The target is the plasmid stabilization protein ParE from Alphaproteobacteria: MQSHDLTLAAEEDLRGIWRYTYETWGFDQAETYFDRIEACCEAVGRKQAQSRALDGLPDGIRIHRCEHHYIVWLDGDRPIIIAILHERMDFMRRLKDRL

The starting binder is a 126-residue nanobody: QVQLVESGGGLVQAGGSLRLSCAASGRTFDILKTGWFRQAQGKEREFVATIFWSDGETYYTNSVKGRFTISRDDATNTVYLQMNSLKPEDTAIYYCAAKTNRRSLYKFKPSDYDYWGQGTQVTVSS

Predicted structure:
Amino acid sequence: MQSHDLTLAAEEDLRGIWRYTYETWGFDQAETYFDRIEACCEAVGRKQAQSRALDGLPDGIRIHRCEHHYIVWLDGDRPIIIAILHERMDFMRRLKDRL
Amino acid sequence: QVQLVESGGGLVQAGGSLRLSCAASGRTFDILKTGWFRQAQGKEREFVATIFWSDGETYYTNSVKGRFTISRDDATNTVYLQMNSLKPEDTAIYYCAAKTNRRSLYKFKPSDYDYWGQGTQVTVSS
């Protein structure tokens, strides 16, 4: 049983990360980077990722920086990852439609 | 249950071509992606190529990109691997694999696939 869930939007974020990395750097680098992202998602689900809240987001929303992305989730017994956003993205703008 | 049967392997000279087939039967509607893996003697099974059934997205390991093409005939539930410009290092048993669960769709390790064929030998002579 998986330790966490992803929303459809977060699944699309993962697809985009894979496609971009594959097209830009090739299969080996995409696989390596994606393994790191998946490991961070597992750490979130196991409550082992260092997390923090952000001002302006609802209570219960946590974030963790993983490589060049932020993993964003609804905290709880079984965390729900709602976004995986590149570090240069406008966080608050990208998240408001998912909350 | 999904069953997969590979065919089309054989002996070929370096620079030659082969086309492998992977015929799927059973609960084929559940298949999300099909992949080809290969295992050279004394080595671990490694990823070669995959095709997603819903949208036809394809991904290739670096060493075969540009030489191999994966495709699917949805009328017959058969996935093909066209292998061109074959090299001796392509010598291996080639396995077809299918994934039917949505977890970790963008992971391409042998453990990420649910069903496997028995394999077909490809031997490339110099």
């Amino acid at each position: 049983m998986q330790s966490h869930d992803l929303t459809l939007a977060a699944e699309e974020d993962l697809r985009g990360i894979w496609r971009y990395t594959y097209e830009t750097w090739g299969f080996d680098q995409a696989e390596t980077y994606f393994d790191r992202i998946e490991a961070c998602c597992e750490a979130v689900g196991r409550k082992q990722a260092q997390s923090r809240a952000l001002d302006g987001l609802p209570d219960g929303i946590r974030i963790h920086r993983c490589e060049h992305h932020y993993i964003v989730w609804l905290d709880g017994d079984r965390p729900i990852i709602i976004a995986i956003l590149h570090e240069r993205m406008d966080f608050m703008r990208r998240l408001k439609d998912r909350l | 249950q999904v069953q997969l049967v590979e065919s089309g392997g054989g002996l070929v000279q370096a620079g030659g071509s082969l086309r492998l087939s992977c015929a799927a039967s059973g609960r084929t509607f559940d298949i999300l992606k099909t992949g080809w893996f290969r295992q050279a003697q004394g080595k671990e099974r490694e990823f070669v190529a995959t095709i997603f059934w819903s949208d036809g997205e394809t991904y290739y390991t670096n060493s075969v990109k540009g030489r191999f093409t994966i495709s699917r005939d949805d009328a017959t539930n058969t996935v093909y691997l066209q292998m061109n410009s074959l090299k001796p290092e392509d010598t291996a048993i080639y396995y077809c694999a299918a994934k039917t669960n949505r977890r970790s769709l963008y992971k391409f390790k042998p453990s990420d696939y649910d069903y496997w064929g028995q394999g077909t030998q490809v031997t490339v002579s110099s």

The site is a largely helical surface where the target's aromatic Trp18, Tyr22, Phe27 and Phe34 lie among basic Arg15 and Arg19 and acidic Glu11, Asp28, Glu31, Asp35 and Glu38. The binder meets it with CDR2, CDR3 and nearby framework. Numbering runs sequentially along each chain, without an antibody scheme.

All structures and outcomes here are computed predictions, and none comes from an assay. Each step applies swaps to the incumbent, the best binder so far.

## Step 1: CDR3 rings

True or false: R103H + Y106F + F108Y is predicted to strengthen binding. True, predicted binding improves, and this becomes the incumbent.

Binder His103 adds a hydrogen bond to target Gln2. Phe106 keeps the old tyrosine's contacts with target Arg15, Trp18 and Phe34 and also reaches Leu14. Tyr108 still rests against target Trp18 and Phe27, now hydrogen-bonding to Trp18. A plain ring plausibly suits the greasy patch at 106 and a hydroxyl suits 108, though the swaps share the credit.

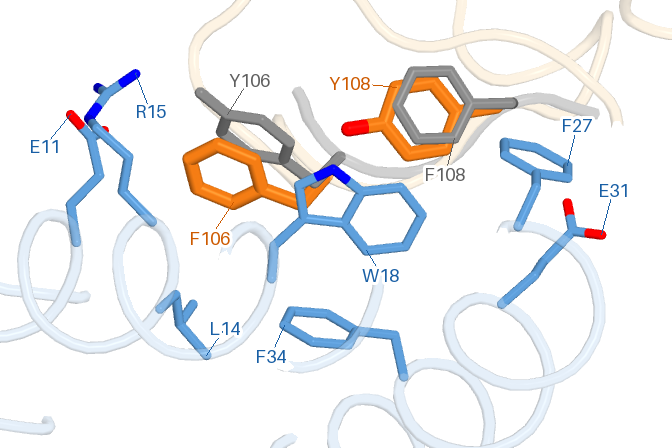
Y106F + F108Y near target Leu14, Trp18, Phe27 and Phe34, with old side chains gray, new ones orange and target residues blue. In every panel, a dashed line is a polar contact in that particular model; the discussion ignores those that don't recur across predictions.

## Step 2: Positions 52, 106 and 107

Summarise the predicted binding consequence of F52Y + F106Y + K107F. Reduced binding is expected, so the incumbent stays.

Binder Tyr52 gains contact with target Glu11 and Arg15, but Tyr106 leaves Leu14, Arg15 and Trp18. Phe107 trades the lysine's salt bridge to target Asp35 for contact with Trp18. The binder shifts and loses its hold on target Tyr22 and the Phe27 backbone, which may outweigh the gains.

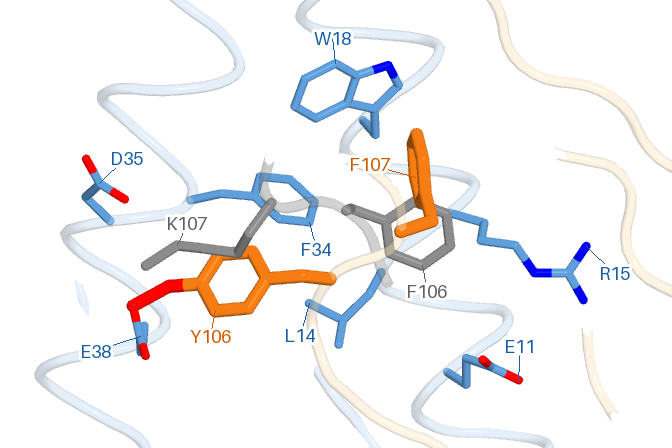
F106Y + K107F near target Trp18, Phe34, Asp35 and Glu38.

## Step 3: Two aspartates

Is D55T + D112T expected to enhance or reduce affinity? It is expected to enhance it, and both swaps are carried forward.

Binder position 55, in CDR2, only grazes target Arg15 before and after, while 112, in CDR3, makes no lasting contact. Binder Glu57 gains a salt bridge to target Arg15. Shedding negative charge may help against this acid-rich site, but direct contacts explain little.

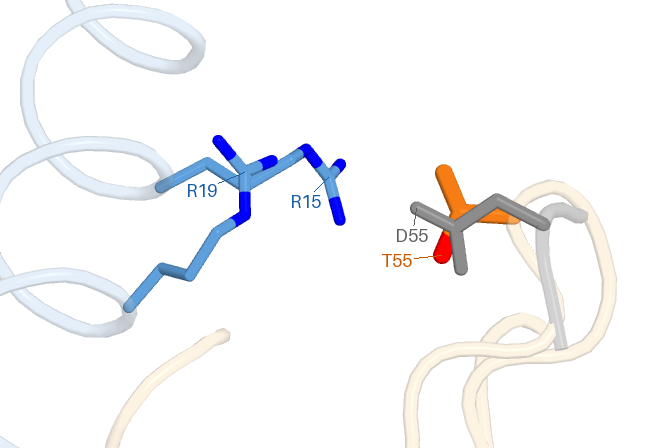
D55T near target Arg15 and Arg19.

## Step 4: Three aromatic positions

Should Y59N + F106Y + Y108I go into affinity maturation? No; predicted binding falls sharply.

In the incumbent, these binder rings all touch target Trp18 and between them cover Tyr22, Phe27 and Phe34. The variant cannot be placed reliably, so its contacts are unknown. Removing two rings probably strips away much of the buried surface.

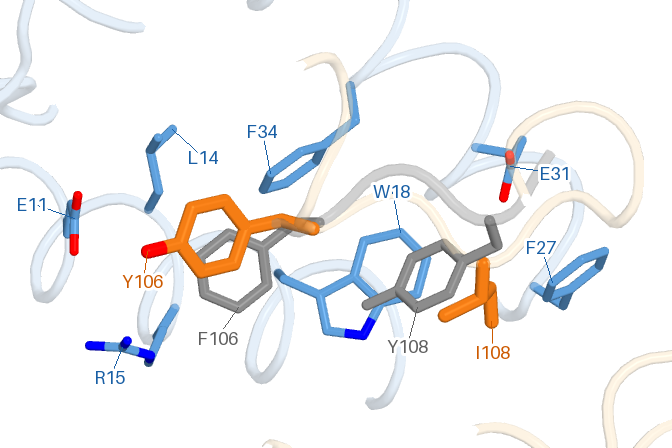
F106Y + Y108I near target Trp18, Phe27 and Phe34.

## Step 5: Arginines in CDR3

True or false: S104R + F106Y + K109R strengthens modelled binding. False; it gets much weaker in the model.

Binder Arg104 forms a salt bridge with target Glu38, and Arg109 with Glu31 and Asp35. However, Tyr106 leaves target Leu14, Trp18 and Phe34, binder Tyr59 loses target Tyr22, and framework Asn62 loses its bonds to target Phe27 and Asp28. Exposed charge pairs compete with water and seem a poor exchange for aromatic packing.

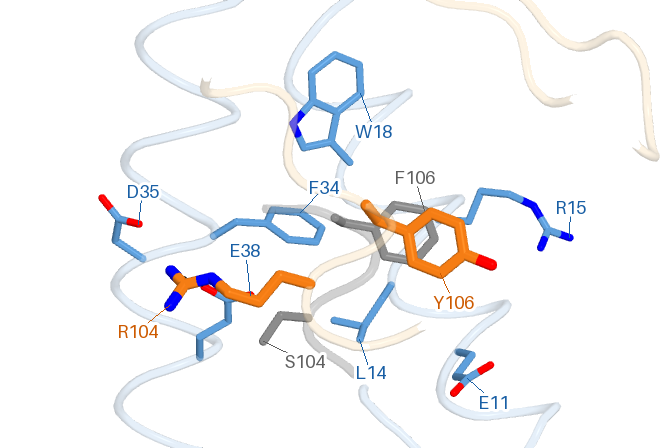
F106Y + S104R near target Trp18, Phe34 and Glu38.

## Step 6: Positions 59, 104 and 108

Summarise what Y59W + S104Y + Y108D is predicted to do. Binding is predicted to be greatly reduced.

Binder Trp59 keeps target Trp18 but exchanges Tyr22 for Arg19 and Glu23, while Tyr104 meets Glu38. Asp108 gives up the ring contacts with target Trp18 and Phe27 and, despite a backbone hydrogen bond, puts negative charge beside Glu31. Lost packing and repulsion are likely contributors.

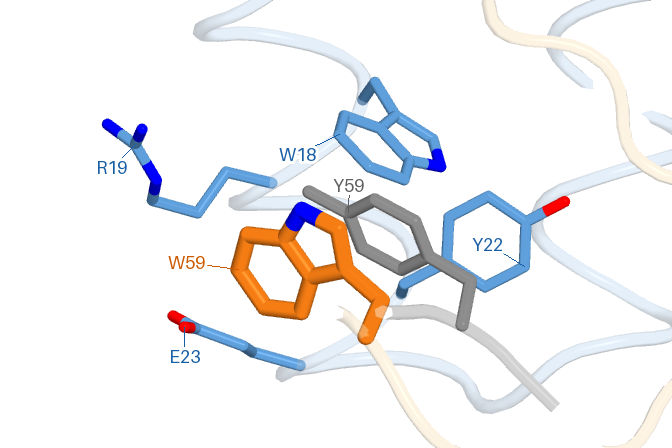
Y59W near target Trp18, Arg19, Tyr22 and Glu23.

## Step 7: Positions 57, 104 and 107

Is E57D + S104L + K107N expected to raise or lower affinity? It is expected to raise it, making this the incumbent.

The shorter binder Asp57 keeps the salt bridge to target Arg19 and drops the one to Arg15. Leu104 lies against target Glu38, which serine only brushed, and Asn107 adds a hydrogen bond to it. A closer fit around that glutamate may explain the gain, since its carbon stem can meet leucine while its tip accepts a hydrogen bond.

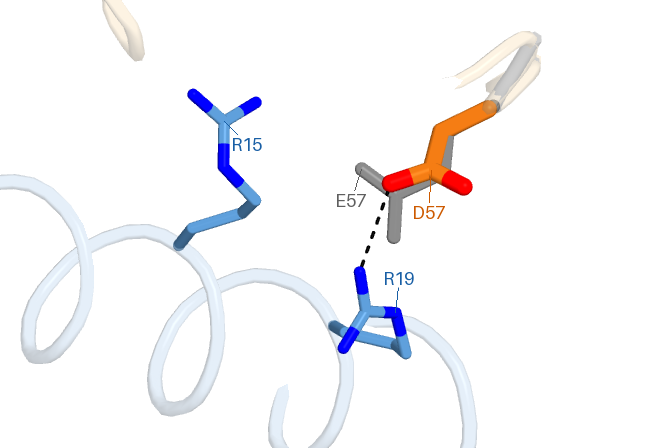
E57D near target Arg15 and Arg19.

## Step 8: Smaller side chains

Should Y59N + L104G + N107T be taken forward? No; it seems to undermine predicted binding severely.

Binder Asn59 still touches target Trp18 and Tyr22, even hydrogen-bonding to Trp18, but offers less surface than a ring. Gly104 scarcely reaches target Glu38, and Thr107 loses the hydrogen bond there. Both patches probably loosen, despite a new salt bridge from binder Lys109 to target Glu31.

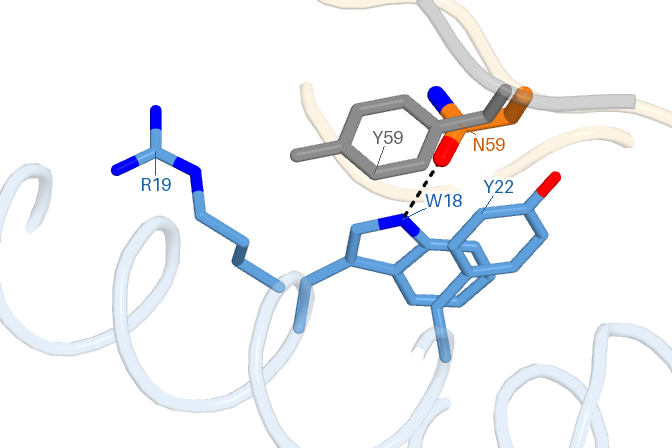
Y59N near target Trp18, Arg19 and Tyr22.

## Step 9: Positions 59, 104 and 107

True or false: Y59N + L104Y + N107D improves computed binding. False; it is computed to be far weaker.

No dependable binding arrangement emerges. Judging from the incumbent, binder position 59 loses its ring against target Trp18 and Tyr22, while a bulky tyrosine and a potentially repulsive aspartate arrive beside target Glu38.

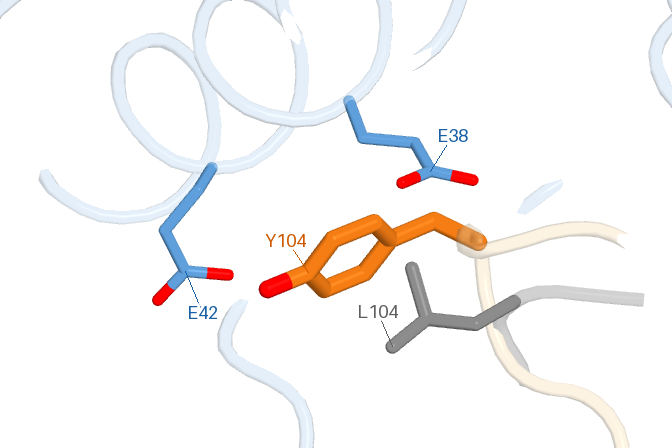
L104Y near target Glu38 and Glu42, with the variant laid onto the earlier design's pose.

## Step 10: Neighbours in CDR3

Summarise the expected effect of F106P + N107I. Modelled binding is reduced.

Binder Pro106 touches target Phe34 and Glu38 but gives up Leu14, Arg15 and Trp18. Ile107 moves onto target Trp18, abandoning the Glu38 hydrogen bond, and binder His103 loses its bond to target Gln2. Proline restricts the backbone and may reshape the loop; new contacts elsewhere apparently do not compensate.

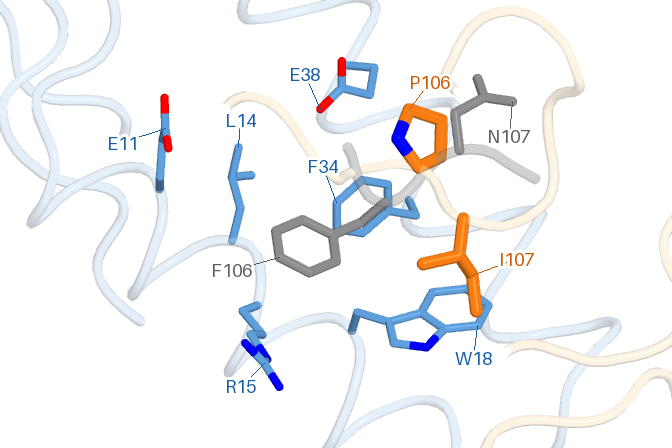
F106P + N107I near target Leu14, Trp18, Phe34 and Glu38.

## Step 11: A CDR2 pair

Is D57S + Y59F expected to be affinity-enhancing or affinity-reducing? It is expected to be neither, and the incumbent is kept.

Binder Ser57 replaces the salt bridge to target Arg19 with a hydrogen bond, and Phe59 covers target Trp18 and Tyr22 as tyrosine did. This suggests that neither the charge at 57 nor the hydroxyl at 59 is essential.

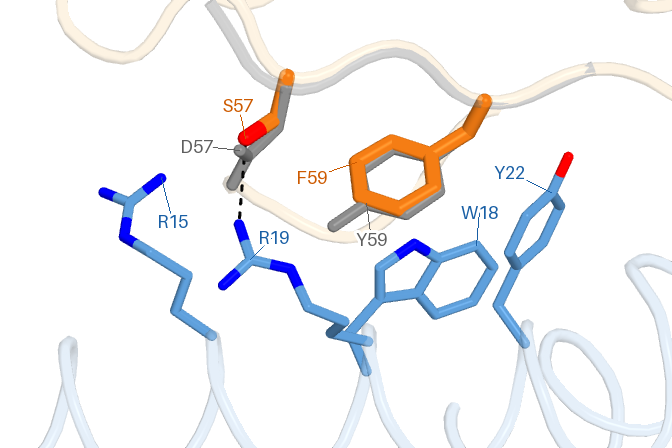
Y59F + D57S near target Trp18, Arg19 and Tyr22.

## Step 12: Positions 55, 106 and 108

Does T55D + F106I + Y108F belong in affinity maturation? No; the predicted loss of binding is large.

Binder Asp55 and Asp57 both gain salt bridges to target Arg15. Yet Ile106 misses target Phe34, Phe108 cannot hydrogen-bond to Trp18, and binder Leu105 and Asn107 lose packing against target Glu11 and Glu38. Added charge pairs again appear unable to offset a poorer CDR3 fit.

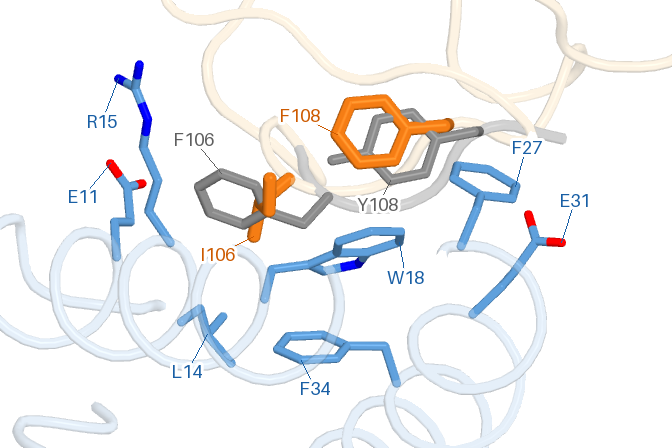
F106I + Y108F near target Trp18, Phe27 and Phe34.

## Step 13: Positions 58, 104 and 106

True or false: T58I + L104G + F106Y is predicted to tighten binding. False; predicted binding gets weaker.

Binder position 58 stays clear of the target, and Tyr106 keeps the phenylalanine's partners. Gly104 nearly loses target Glu38, binder Leu105 leaves target Glu11, and binder Asp57 switches from target Arg19 to Arg15. A more flexible loop or a hydroxyl in the greasy patch could each be responsible.

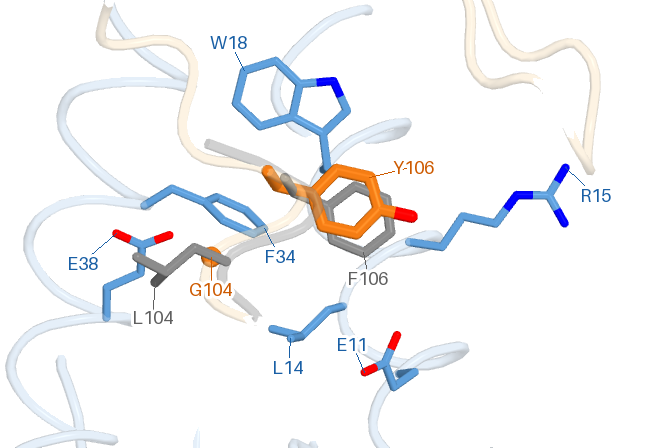
F106Y + L104G near target Leu14, Trp18, Phe34 and Glu38.

## Step 14: Positions 57, 59 and 104

Summarise the computed consequence of D57N + Y59L + L104N. Predicted binding drops steeply.

The variant's position on the target is too uncertain to read. The binder loses the charge facing target Arg19, the ring against Trp18 and Tyr22, and the leucine beside Glu38. Since step 11 tolerates a neutral residue at 57, the other swaps are likelier causes.

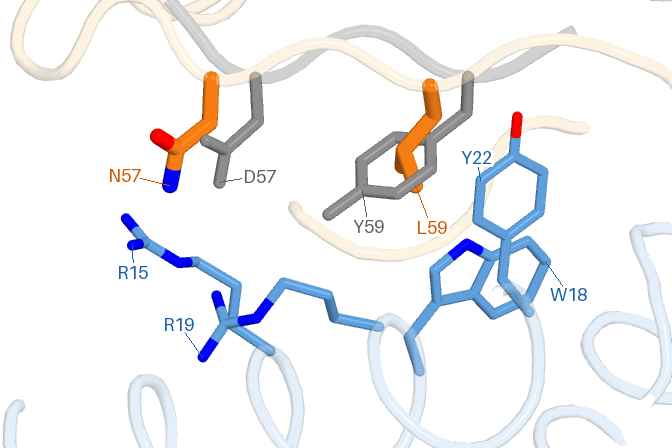
Y59L + D57N near target Trp18, Arg19 and Tyr22.

## Step 15: Along CDR3

Is H103Y + L105S + N107K expected to enhance or reduce affinity? It is expected to reduce it greatly.

Binder Tyr103 keeps the bond to target Gln2 and reaches Leu6, while Lys107 forms a salt bridge with Glu38. Ser105 trades packing against target Glu11 for a hydrogen bond to Arg15. Meanwhile binder Leu104 leaves target Glu38 and binder Tyr108 loses its bond to target Trp18, suggesting that the loop sits less well.

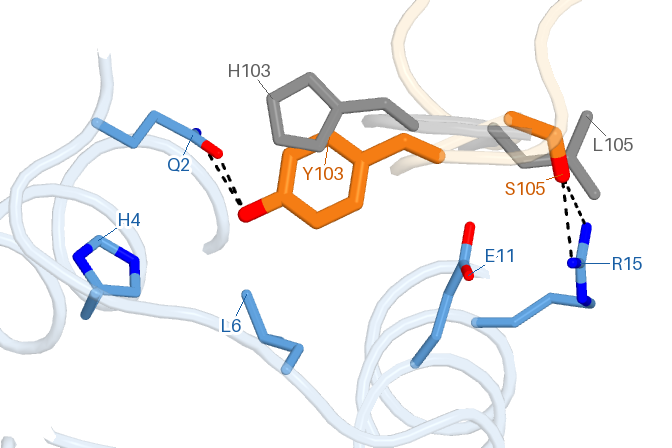
H103Y + L105S near target Gln2, Leu6, Glu11 and Arg15, with the old binder laid onto the new pose.

## Step 16: Positions 105 and 106

Should L105F + F106V go forward? No; modelled binding is much poorer.

Binder Phe105 leaves target Glu11 for Leu14, Phe34 and Glu38, while Val106 only skims Phe34. Neither covers target Trp18, which also loses its hydrogen bond with binder Tyr108. A ring one position earlier seems no substitute for one at 106.

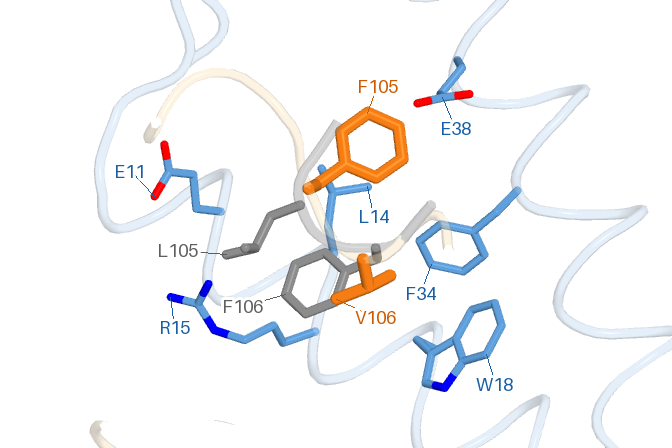
F106V + L105F near target Leu14, Trp18, Phe34 and Glu38.

## Step 17: Positions 52, 57 and 108

True or false: F52L + D57N + Y108I strengthens predicted binding. False; it is predicted to be much weaker.

The model finds no trustworthy placement. Binder Phe52 has little target contact to lose, and the charge at 57 appears dispensable. Suspicion therefore falls on removing the Tyr108 ring and hydroxyl from target Trp18 and Phe27, although no variant isolates that swap.

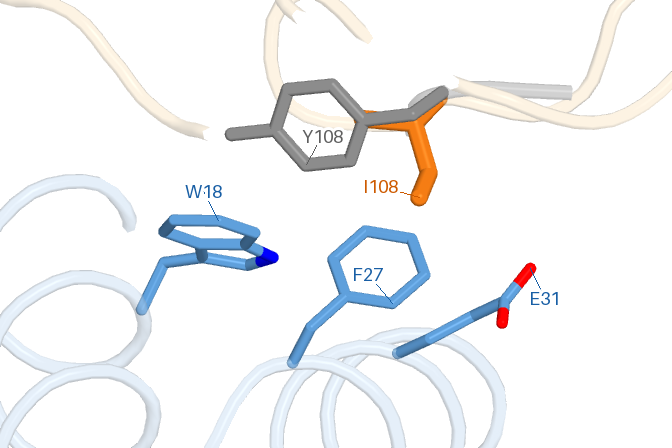
Y108I near target Trp18, Phe27 and Glu31.

## Step 18: Positions 52 and 105

Summarise the predicted consequence of F52Y + L105H. Binding is expected to be strongly reduced.

Neither new binder residue keeps lasting contact, whereas Phe52 brushed target Arg15 and Leu105 leaned on Glu11. Binder Thr55 loses target Arg15, and binder Tyr108 loses its bond to target Trp18. That bond disappears in every variant that replaces Leu105, hinting that the leucine helps position the loop.

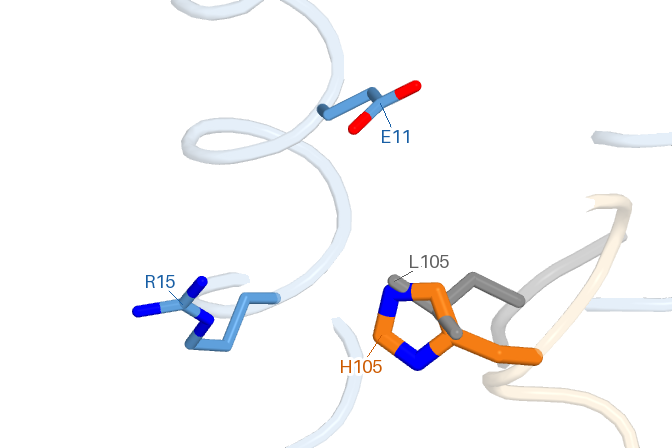
L105H near target Glu11 and Arg15.

## What this target wants

The best design comes from step 7 and is predicted to bind far better than the start, with a confidently modelled interface. It carries D55T + E57D + R103H + S104L + Y106F + K107N + F108Y + D112T: QVQLVESGGGLVQAGGSLRLSCAASGRTFDILKTGWFRQAQGKEREFVATIFWSTGDTYYTNSVKGRFTISRDDATNTVYLQMNSLKPEDTAIYYCAAKTNRHLLFNYKPSTYDYWGQGTQVTVSS

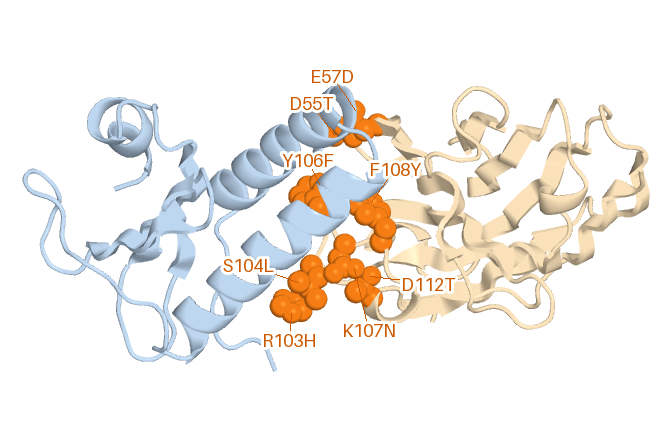
The whole final complex, with the target pale blue, the binder pale orange and side chains that differ from the start as orange spheres.

Because swaps always arrive in groups, preferences at single positions are inferences. The predictions favor three binder rings around target Trp18: tyrosine or phenylalanine at 59 reaching Tyr22, phenylalanine at 106 reaching Leu14 and Phe34, and tyrosine at 108 reaching Phe27 and hydrogen-bonding to Trp18.

Around that core, they favor binder Leu104 and Asn107 at target Glu38, Leu105 at Glu11, His103 at Gln2, aspartate or serine at 57 facing Arg19, and threonine at 55 and 112. The binder's unchanged Phe47, Tyr60 and Asn62 hold the target's Tyr22, Phe27 and Asp28, while its Arg102 and Lys109 pair with target Glu11 and Asp35.

The predictions argue against non-aromatic residues at binder positions 59, 106 and 108, acids beside target Glu31 or Glu38, replacing either CDR3 leucine at 104 or 105, and gaining salt bridges at the expense of ring packing.